# Mutating a nanobody against a Streptomyces Uma2 family endonuclease

Target, a Uma2 family endonuclease from Streptomyces: MTVMTDRPHMLTEEFEELAFAARNRMEGLQLEFIDGKLRSRALGDGSHGMIVQWLTRICMQHDPELWLHPGRGLKVQAGRDGRAIPNASLAHSGAFAGHGEWSDPDPVLMAVEVTSWNSDTDRRHHQEKPRVYAESGIPVYLVIDRAKFEVSVHSEPAGQRYECVRTVSYGRDVHLPDPVGITLRTEVLKDWVR

Starting nanobody and first reference, numbered sequentially along the chain: QVQLVESGGRLVQTGGSLRLSCAASGDTFIIYEMGWFRQAPGKEREFVAAILIFSSSTYYADSVAGRFTISRDNAKNTVALQMNSLKPEDTAIYYCAALAIGPDDDELYYWGQGTQVTVSS

Predicted starting complex, target first:
């Protein structure tokens, strides 16, 4: 690592200008800003999209006013200086109406990350993201880990961590606790392993 | 892949001025910061100046503040370092550097080959 560390870190406002430009110049490129560091997000594939739609259907069947909003930019961390884009955010319909590109996370009941079949992002989804979402006060964090064929549910945010984590293999039921209140039957995930 | 091409390094007299230029090329990445570092003989490479491409915010080392100005060409991905009131201690190889980001990559860091600036008494 060379000596560019001698300069001031990028401000959140400077990040937002870069993120807007990146999205417009390179379609599908989404950037995150966590702890003053720039992150690129992996693009989803067809199975990623199917998993998000499957979750959307389950949430709406449970409560028609619960929408799984794909790709919402959120102001994260305690100081709201971070910027993250969960693959999906569960919130009531209309929760983000009139919002700009980056929303306060208060309406979010559950953040969802669906990993790629490649495990290169494991630390982000199992270490960095739980800290970031817990610090933002998001009650439930769901990880669908396509590399490990596991589903992890984090809950009870306390400061920079979730105090409760439940992990099951694909095919087993897992409960999404309040305020979500849904039991997922994950057998169908076996059909989308690649 | 980003490639950086510097130009403008020369021999100049104390008190003189010199303009360095750096052009970046590459089509699969977004360059978001460019800057200059320098290395004098027997010393470690040190930061000189940087510009954030999209906000145009600029940053300078204390040793050059007020004498050097970094700027960006509207033709994109080209930066210049205007160096005024040059001193013998400004003698160094000046390196252009860039930070970029692309798909599936976080931060990517690139260096040019360097251009020699010599300030004579």
């Amino acid at each position: 690592m060379t000596v560019m560390t001698d300069r001031p870190h990028m401000l959140t406002e400077e990040f937002e200008e870069l993120a807007f430009a990146a999205r417009n110049r390179m379609e599908g490129l989404q950037l995150e800003f966590i702890d003053g560091k720039l992150r690129s997000r992996a693009l989803g594939d067809g199975s990623h999209g199917m998993i998000v739609q499957w979750l959307t259907r389950i949430c709406m069947q449970h409560d028609p006013e619960l929408w799984l909003h794909p790709g919402r930019g959120l102001k994260v961390q305690a100081g709201r200086d971070g910027r993250a884009i969960p693959n999906a955010s569960l919130a009531h319909s209309g929760a983000f109406a009139g919002h700009g590109e980056w929303s306060d996370p208060d309406p979010v009941l559950m953040a969802v990350e669906v990993t790629s079949w490649n495990s290169d992002t494991d630390r982000r989804h199992h270490q960095e993201k739980p800290r970031v979402y817990a610090e933002s006060g998001i009650p439930v964090y769901l990880v669908i880990d396509r590399a490990k064929f596991e589903v992890s549910v984090h809950s009870e945010p306390a400061g920079q961590r979730y105090e409760c984590v439940r992990t099951v293999s694909y095919g087993r039921d897992v409960h999404l606790p309040d305020p979500v209140g849904i039991t997922l039957r994950t057998e169908v995930l076996k059909d989308w392993v690649r | 892949q980003v490639q950086l091409v510097e130009s403008g390094g020369r021999l100049v007299q104390t008190g003189g001025s010199l303009r360095l230029s750096c052009a970046a090329s590459g089509d699969t990445f977004i360059i978001y910061e460019m800057g200059w570092f320098r290395q004098a003989p027997g010393k470690e490479r040190e930061f000189v100046a940087a510009i954030l491409i999209f906000s145009s915010s600029t940053y300078y080392a204390d040793s050059v503040a007020g004498r050097f100005t970094i700027s960006r060409d509207n033709a994109k991905n080209t930066v210049a370092l205007q160096m005024n009131s040059l001193k013998p201690e400004d003698t160094a190889i000046y390196y252009c550097a860039a930070l970029a980001i692309g798909p599936d990559d976080d931060e990517l860091y690139y260096w040019g080959q360097g251009t020699q600036v010599t300030v004579s008494s």

All structures here are computed models, so every effect on binding is a prediction rather than a measurement.

## 1. Ser57Phe/Ile101His

What happens when the binder receives Ser57Phe/Ile101His, in CDR2 and CDR3?

The pair is predicted to be strongly deleterious. In the reference, Ser57 hydrogen-bonds to target Glu14, and Ile101 nestles against target Leu31, Leu38, Arg39 and Ser40. The variant cannot be placed reliably on the target. Phenylalanine lacks serine's hydroxyl and histidine is more polar than isoleucine, so either mutation could be responsible.

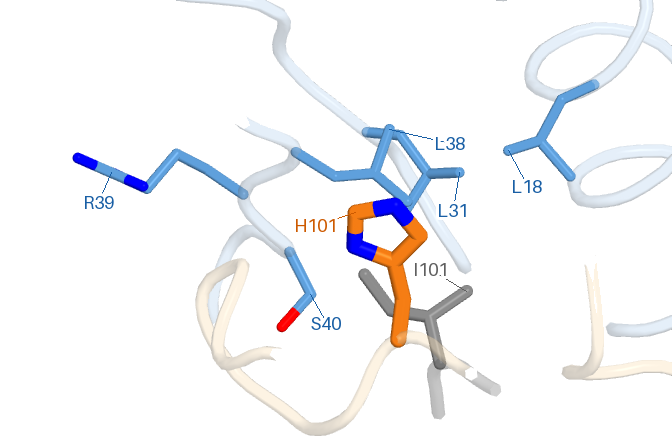
Ile101His overlaid on the reference pose, with the old side chain gray, the new one orange, and target Leu31, Leu38, Arg39 and Ser40 blue. These views use one predicted model apiece and draw its polar contacts as dashes; some don't hold up in repeat predictions, and the text doesn't count them.

## 2. Ile101Val/Gly102Leu/Tyr109Asp

How does CDR3 respond to Ile101Val/Gly102Leu/Tyr109Asp?

The predicted effect is deleterious. The shorter Val101 retains only target Ser40, position 102 loses its backbone hydrogen bond to that serine, and Asp109 gives up tyrosine's contact with target Met4. Binder Pro103 and Trp111 lose contacts too. Reduced hydrophobic packing is a plausible cause, though no single mutation can be blamed.

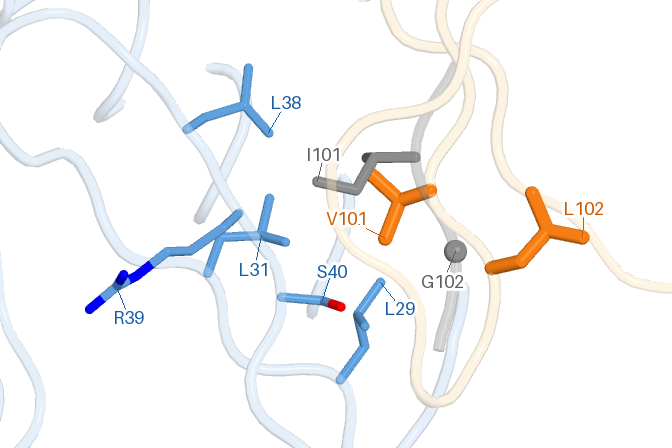
Ile101Val/Gly102Leu beside target Leu29, Leu31, Leu38 and Ser40.

## 3. Gly35Ala/Ala97Ser/Asp105Asn

What follows from Gly35Ala/Ala97Ser/Asp105Asn, in CDR1 and CDR3?

Together they are predicted to be deleterious. Gly35 and Ala97 only graze target Met4; afterward, Ala35 has no lasting contact and Ser97 brushes target Arg7. Asn105, like the aspartate, hydrogen-bonds to target Ser40. The binder shifts, and its Phe37 and Leu99 leave Met4, which may outweigh new contacts with target Arg7 and Leu38.

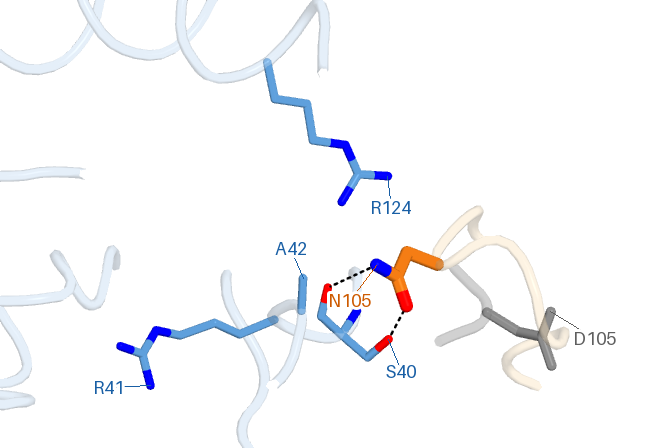
Asp105Asn with target Ser40, Arg41, Ala42 and Arg124.

## 4. Glu33Thr/Ser55Thr/Asp106Asn

How does Glu33Thr/Ser55Thr/Asp106Asn, one mutation in each CDR, fare?

It is predicted to be strongly deleterious. In the reference, Glu33 and Asp106 form salt bridges with target Arg7 and Arg124, respectively, while Ser55 rests against target Glu14. Removing both negative charges is a likely cost, but the variant has no dependable modeled arrangement in which to check this.

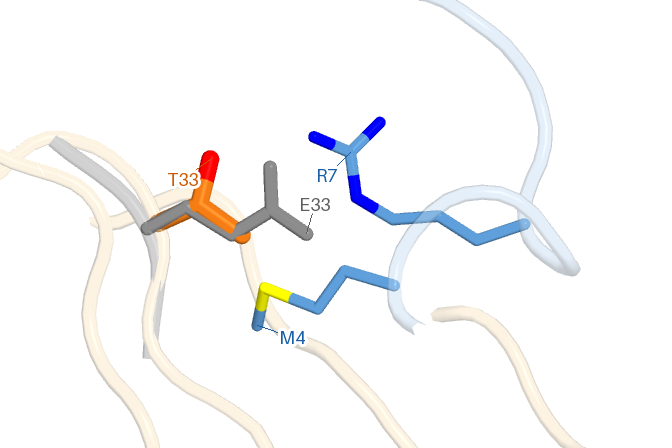
Glu33Thr superimposed on the reference pose, near target Met4 and Arg7.

## 5. Tyr109Arg

What does Tyr109Arg, near the end of CDR3, do?

This mutation is predicted to be neutral, and the reference stays. Tyr109 lies against target Met4, whereas arginine lies against neighboring Val3. One contact near the target's N-terminus appears to substitute for another.

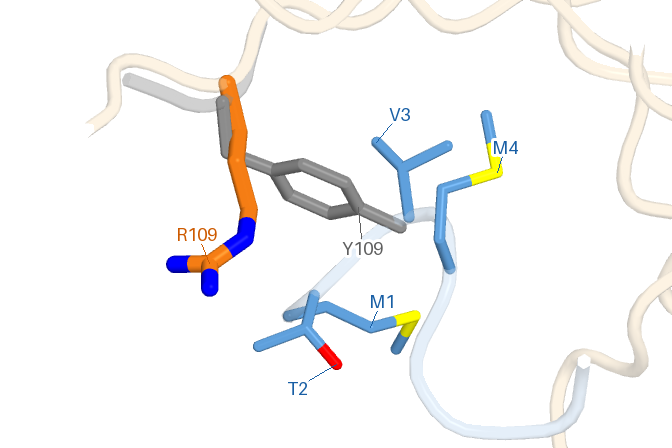
Tyr109Arg alongside target Met1, Thr2, Val3 and Met4.

## 6. Leu99Pro

What is the effect of Leu99Pro in CDR3?

Proline here is predicted to be deleterious. Leu99 touches target Met4, but Pro99 has no consistent partner. Binder Pro103 also loses target Met26, which binder Phe29 now contacts, and binder Asp105 loses its backbone hydrogen bond to target Ser40. These distant changes suggest that proline's restricted backbone reshapes the loop.

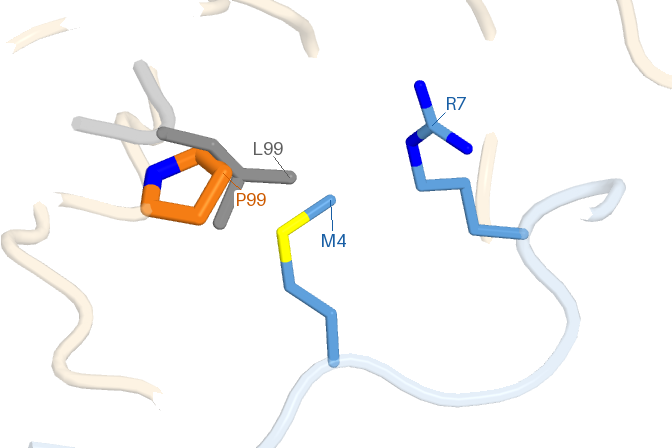
Leu99Pro near target Met4 and Arg7.

## 7. Tyr32Val

How does the binder take Tyr32Val in CDR1?

The prediction is strongly deleterious. Tyr32 sits against a hydrophobic patch formed by target Met10, Leu18 and Leu38, and with valine no trustworthy complex emerges. Valine is hydrophobic too, so the ring's reach and broad surface are probably what matter.

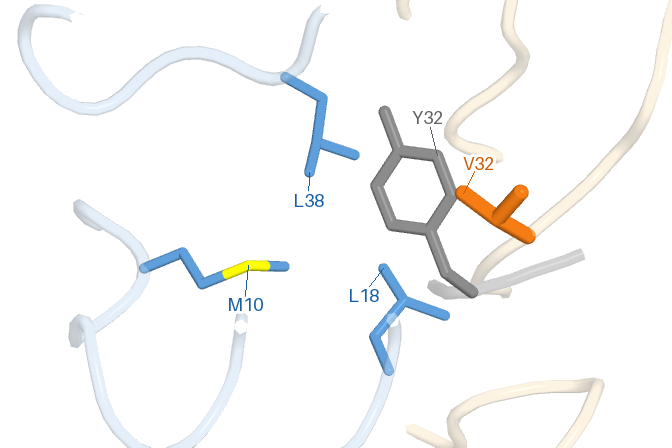
Tyr32Val with target Met10, Leu18 and Leu38.

## 8. Glu33Gln/Ile101Met/Glu107Tyr

What comes of Glu33Gln/Ile101Met/Glu107Tyr, spanning CDR1 and CDR3?

This combination is predicted to be strongly deleterious. Glutamine cannot keep the salt bridge to target Arg7, and flexible methionine replaces the branched side chain fitted against target Leu31 and Leu38. Glu107 only skims Leu38 in the reference. The variant's placement is uncertain, and each mutation's share is unknown.

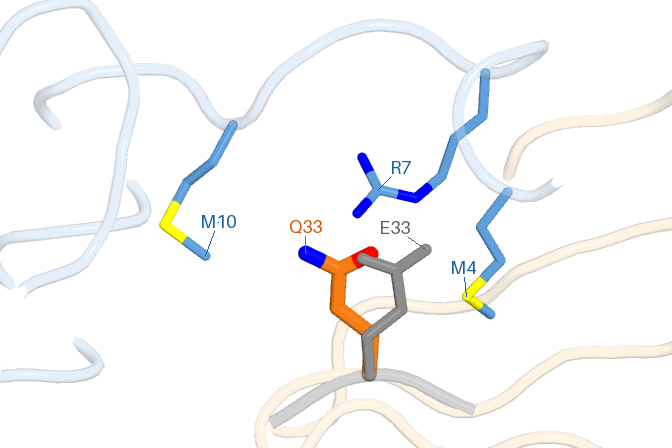
Glu33Gln overlaid on the reference pose, with target Met4, Arg7 and Met10.

## 9. Glu33Tyr/Pro103Ile

Does Glu33Tyr/Pro103Ile, again in CDR1 and CDR3, help or hurt?

The pair is predicted to be deleterious. Tyr33 exchanges the salt bridge with target Arg7 for contact with target Met10, while position 103 moves from target Met26 to Ala42. Binder Asp104 and Asp105 gain backbone hydrogen bonds, but these may not make up for the missing charge pair.

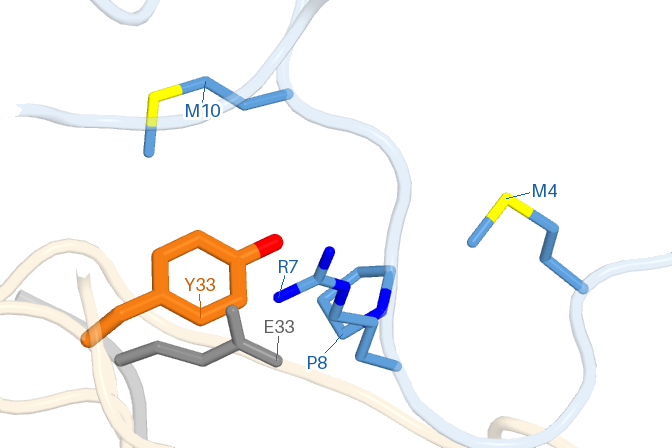
Glu33Tyr among target Met4, Arg7, Pro8 and Met10.

## 10. Phe54Tyr/Asp105Lys/Tyr109Asp

How does Phe54Tyr/Asp105Lys/Tyr109Asp, in CDR2 and CDR3, compare with the reference?

It is predicted to be beneficial and becomes the new reference. Tyr54 keeps phenylalanine's packing against target Leu18 and Ala21, though not Arg25. Lys105 only brushes target Ser40, losing a backbone hydrogen bond, and Asp109 leaves target Met4. Binder Asp106 gains a hydrogen bond to Ser40. These changes, mostly losses, do not readily explain the improvement.

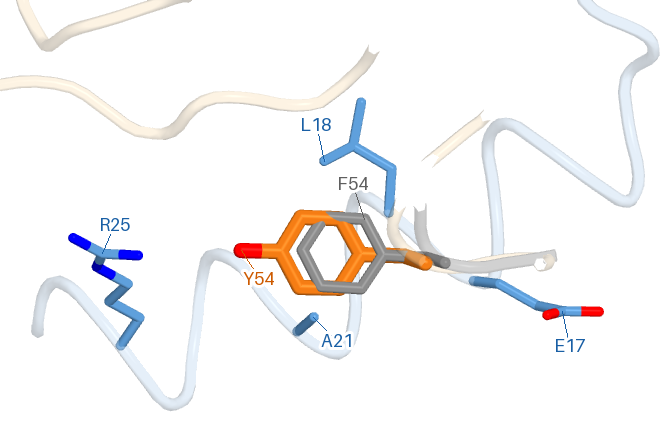
Phe54Tyr beside target Glu17, Leu18, Ala21 and Arg25.

## 11. Ser55Tyr/Gly102Tyr/Glu107Trp

What happens when Ser55Tyr/Gly102Tyr/Glu107Trp adds aromatic rings to CDR2 and CDR3?

A strongly deleterious effect is predicted. In the reference, Ser55 touches target Glu14, the Gly102 backbone hydrogen-bonds to target Ser40, and Glu107 has no stable partner. Large rings may crowd the interface, although the variant yields no reliable geometry to confirm it.

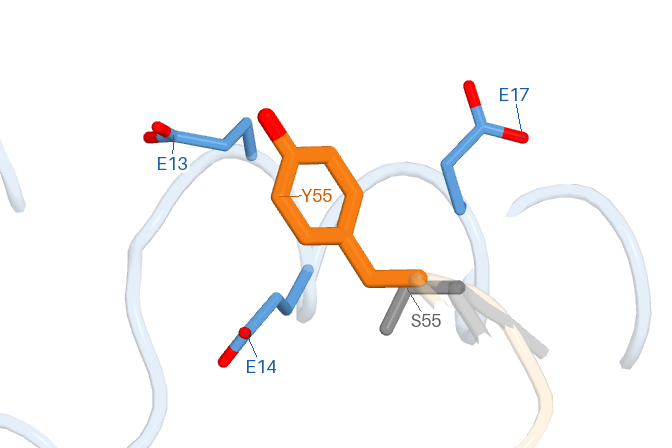
Ser55Tyr near target Glu13, Glu14 and Glu17.

## 12. Pro103Ile/Glu107Pro

What does Pro103Ile/Glu107Pro do in CDR3?

The pair is predicted to be beneficial, and both mutations join the reference. Where Pro103 touches only target Met26, Ile103 also reaches Gly28, Leu29 and Leu43. Pro107 adds contact with target Leu38. Binder Asp104 gains a backbone hydrogen bond to target Ser40 as binder Asp106 loses its bonds there.

Wider hydrophobic coverage plausibly helps. Pro103Ile also appears in the unfavorable trial 9, with different contacts, and neither trial isolates it.

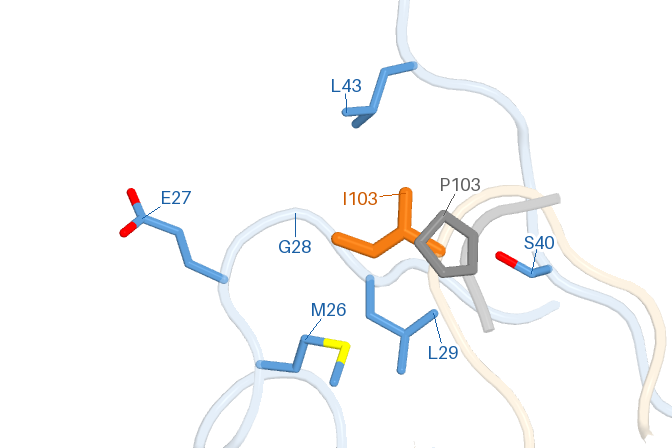
Pro103Ile with target Met26, Gly28, Leu29 and Leu43.

## 13. Gly102Tyr

How does Gly102Tyr in CDR3 fare by itself?

Alone, it is predicted to be deleterious. The backbone hydrogen bond to target Ser40 survives, but the flanking residues rearrange: binder Ile101 trades target Ser40 for Leu29, and binder Ile103 trades target Gly28 for Ala42. Binder Ile30 loses Leu29. The ring seems to disturb packing that glycine permits.

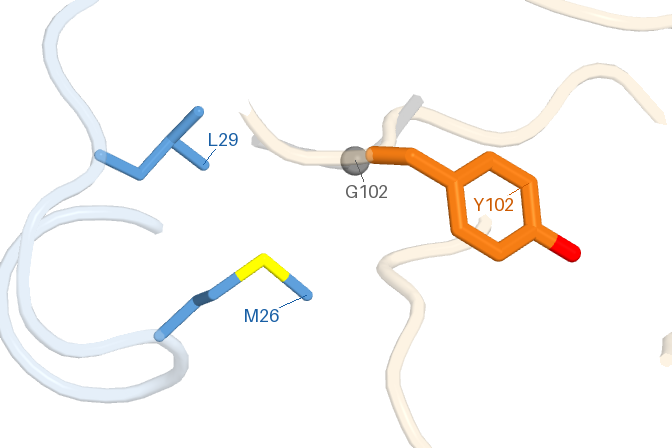
Gly102Tyr beside target Met26 and Leu29.

## 14. Ala97Tyr

What results from Ala97Tyr at the base of CDR3?

The mutation is predicted to be beneficial and is carried forward. Both Ala97 in the reference and Tyr97 contact target Met4, but the ring probably covers it more fully. Binder Phe47 gains target Asp6 and Pro8, and binder Ala50 also reaches Pro8, suggesting a closer fit along the N-terminal segment. Binder Glu33 loses packing against target Arg7 but keeps the salt bridge.

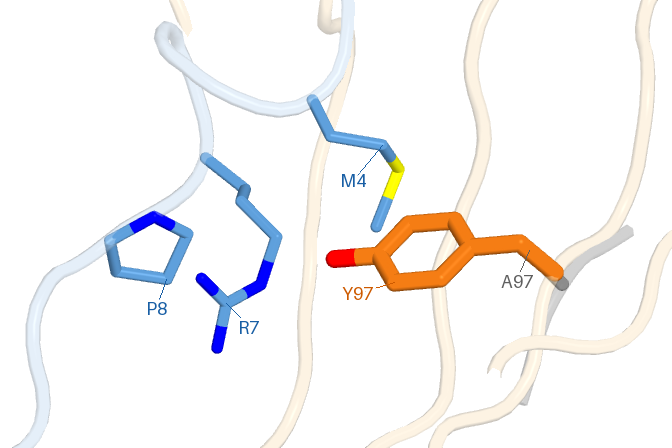
Ala97Tyr with target Met4, Arg7 and Pro8.

## 15. Glu33Ile

How does Glu33Ile in CDR1 affect the design?

It is predicted to be deleterious. The salt bridge to target Arg7 disappears, and isoleucine finds no lasting contact. The binder shifts, its Ile30 losing target Ala22 and its Phe47 losing target Asp6 and Arg7. This suggests that the charge pair helps position the binder, consistent with the unfavorable combinations containing threonine, glutamine or tyrosine here.

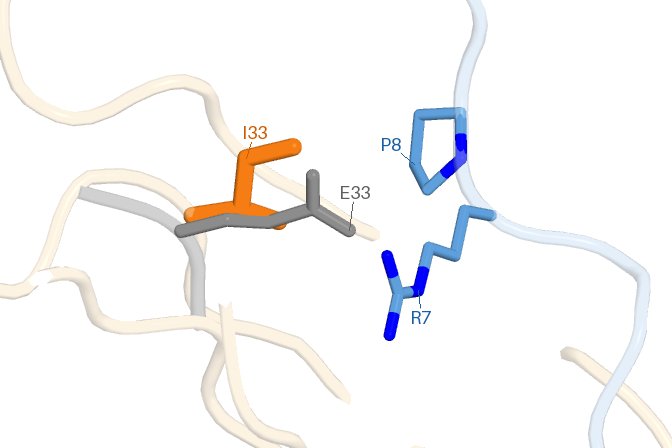
Glu33Ile near target Arg7 and Pro8.

## The final design and what the target wants

The best design is the reference from trial 14: QVQLVESGGRLVQTGGSLRLSCAASGDTFIIYEMGWFRQAPGKEREFVAAILIYSSSTYYADSVAGRFTISRDNAKNTVALQMNSLKPEDTAIYYCYALAIGIDKDPLDYWGQGTQVTVSS

It carries Phe54Tyr/Ala97Tyr/Pro103Ile/Asp105Lys/Glu107Pro/Tyr109Asp, which together are predicted to be strongly beneficial relative to the start.

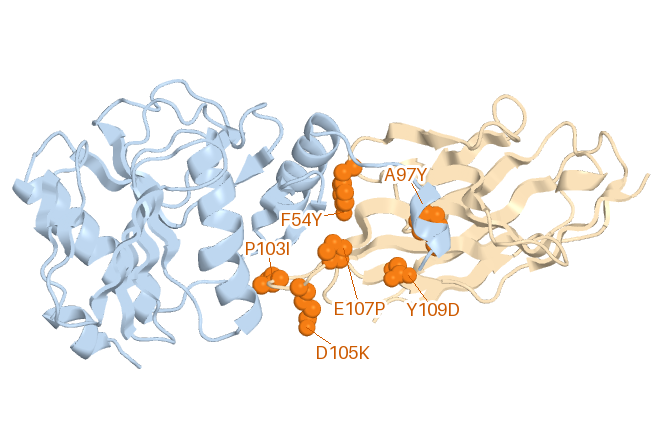
The final complex, with the target pale blue, the binder pale orange and side chains that differ from the start as orange spheres.

At the target's N-terminal segment, the predictions favor glutamate at binder position 33 to pair with Arg7, and tyrosine at 97 against Met4, supported by binder Phe37, Phe47 and Leu99. Along the helix that follows, they favor a large aromatic at binder position 32 against target Leu18. In the final model, binder Tyr54 lies on this helix and hydrogen-bonds to target Arg25, while binder Ser57 and Tyr59 hydrogen-bond to target Glu14, though none of these three is tested alone.

In CDR3, the favored design places Ile101, Ile103 and Pro107 over target Met26, Leu29, Leu31 and Leu38. It keeps binder Gly102 small, offers backbone hydrogen bonds to target Ser40, and pairs binder Asp106 with target Arg124. Binder position 109 appears tolerant.

The predictions argue against shrinking binder Tyr32, removing the charge at 33, placing proline at 99 or adding bulk at 102. Replacing Ile101 also looks risky, although that evidence comes only from combined mutations.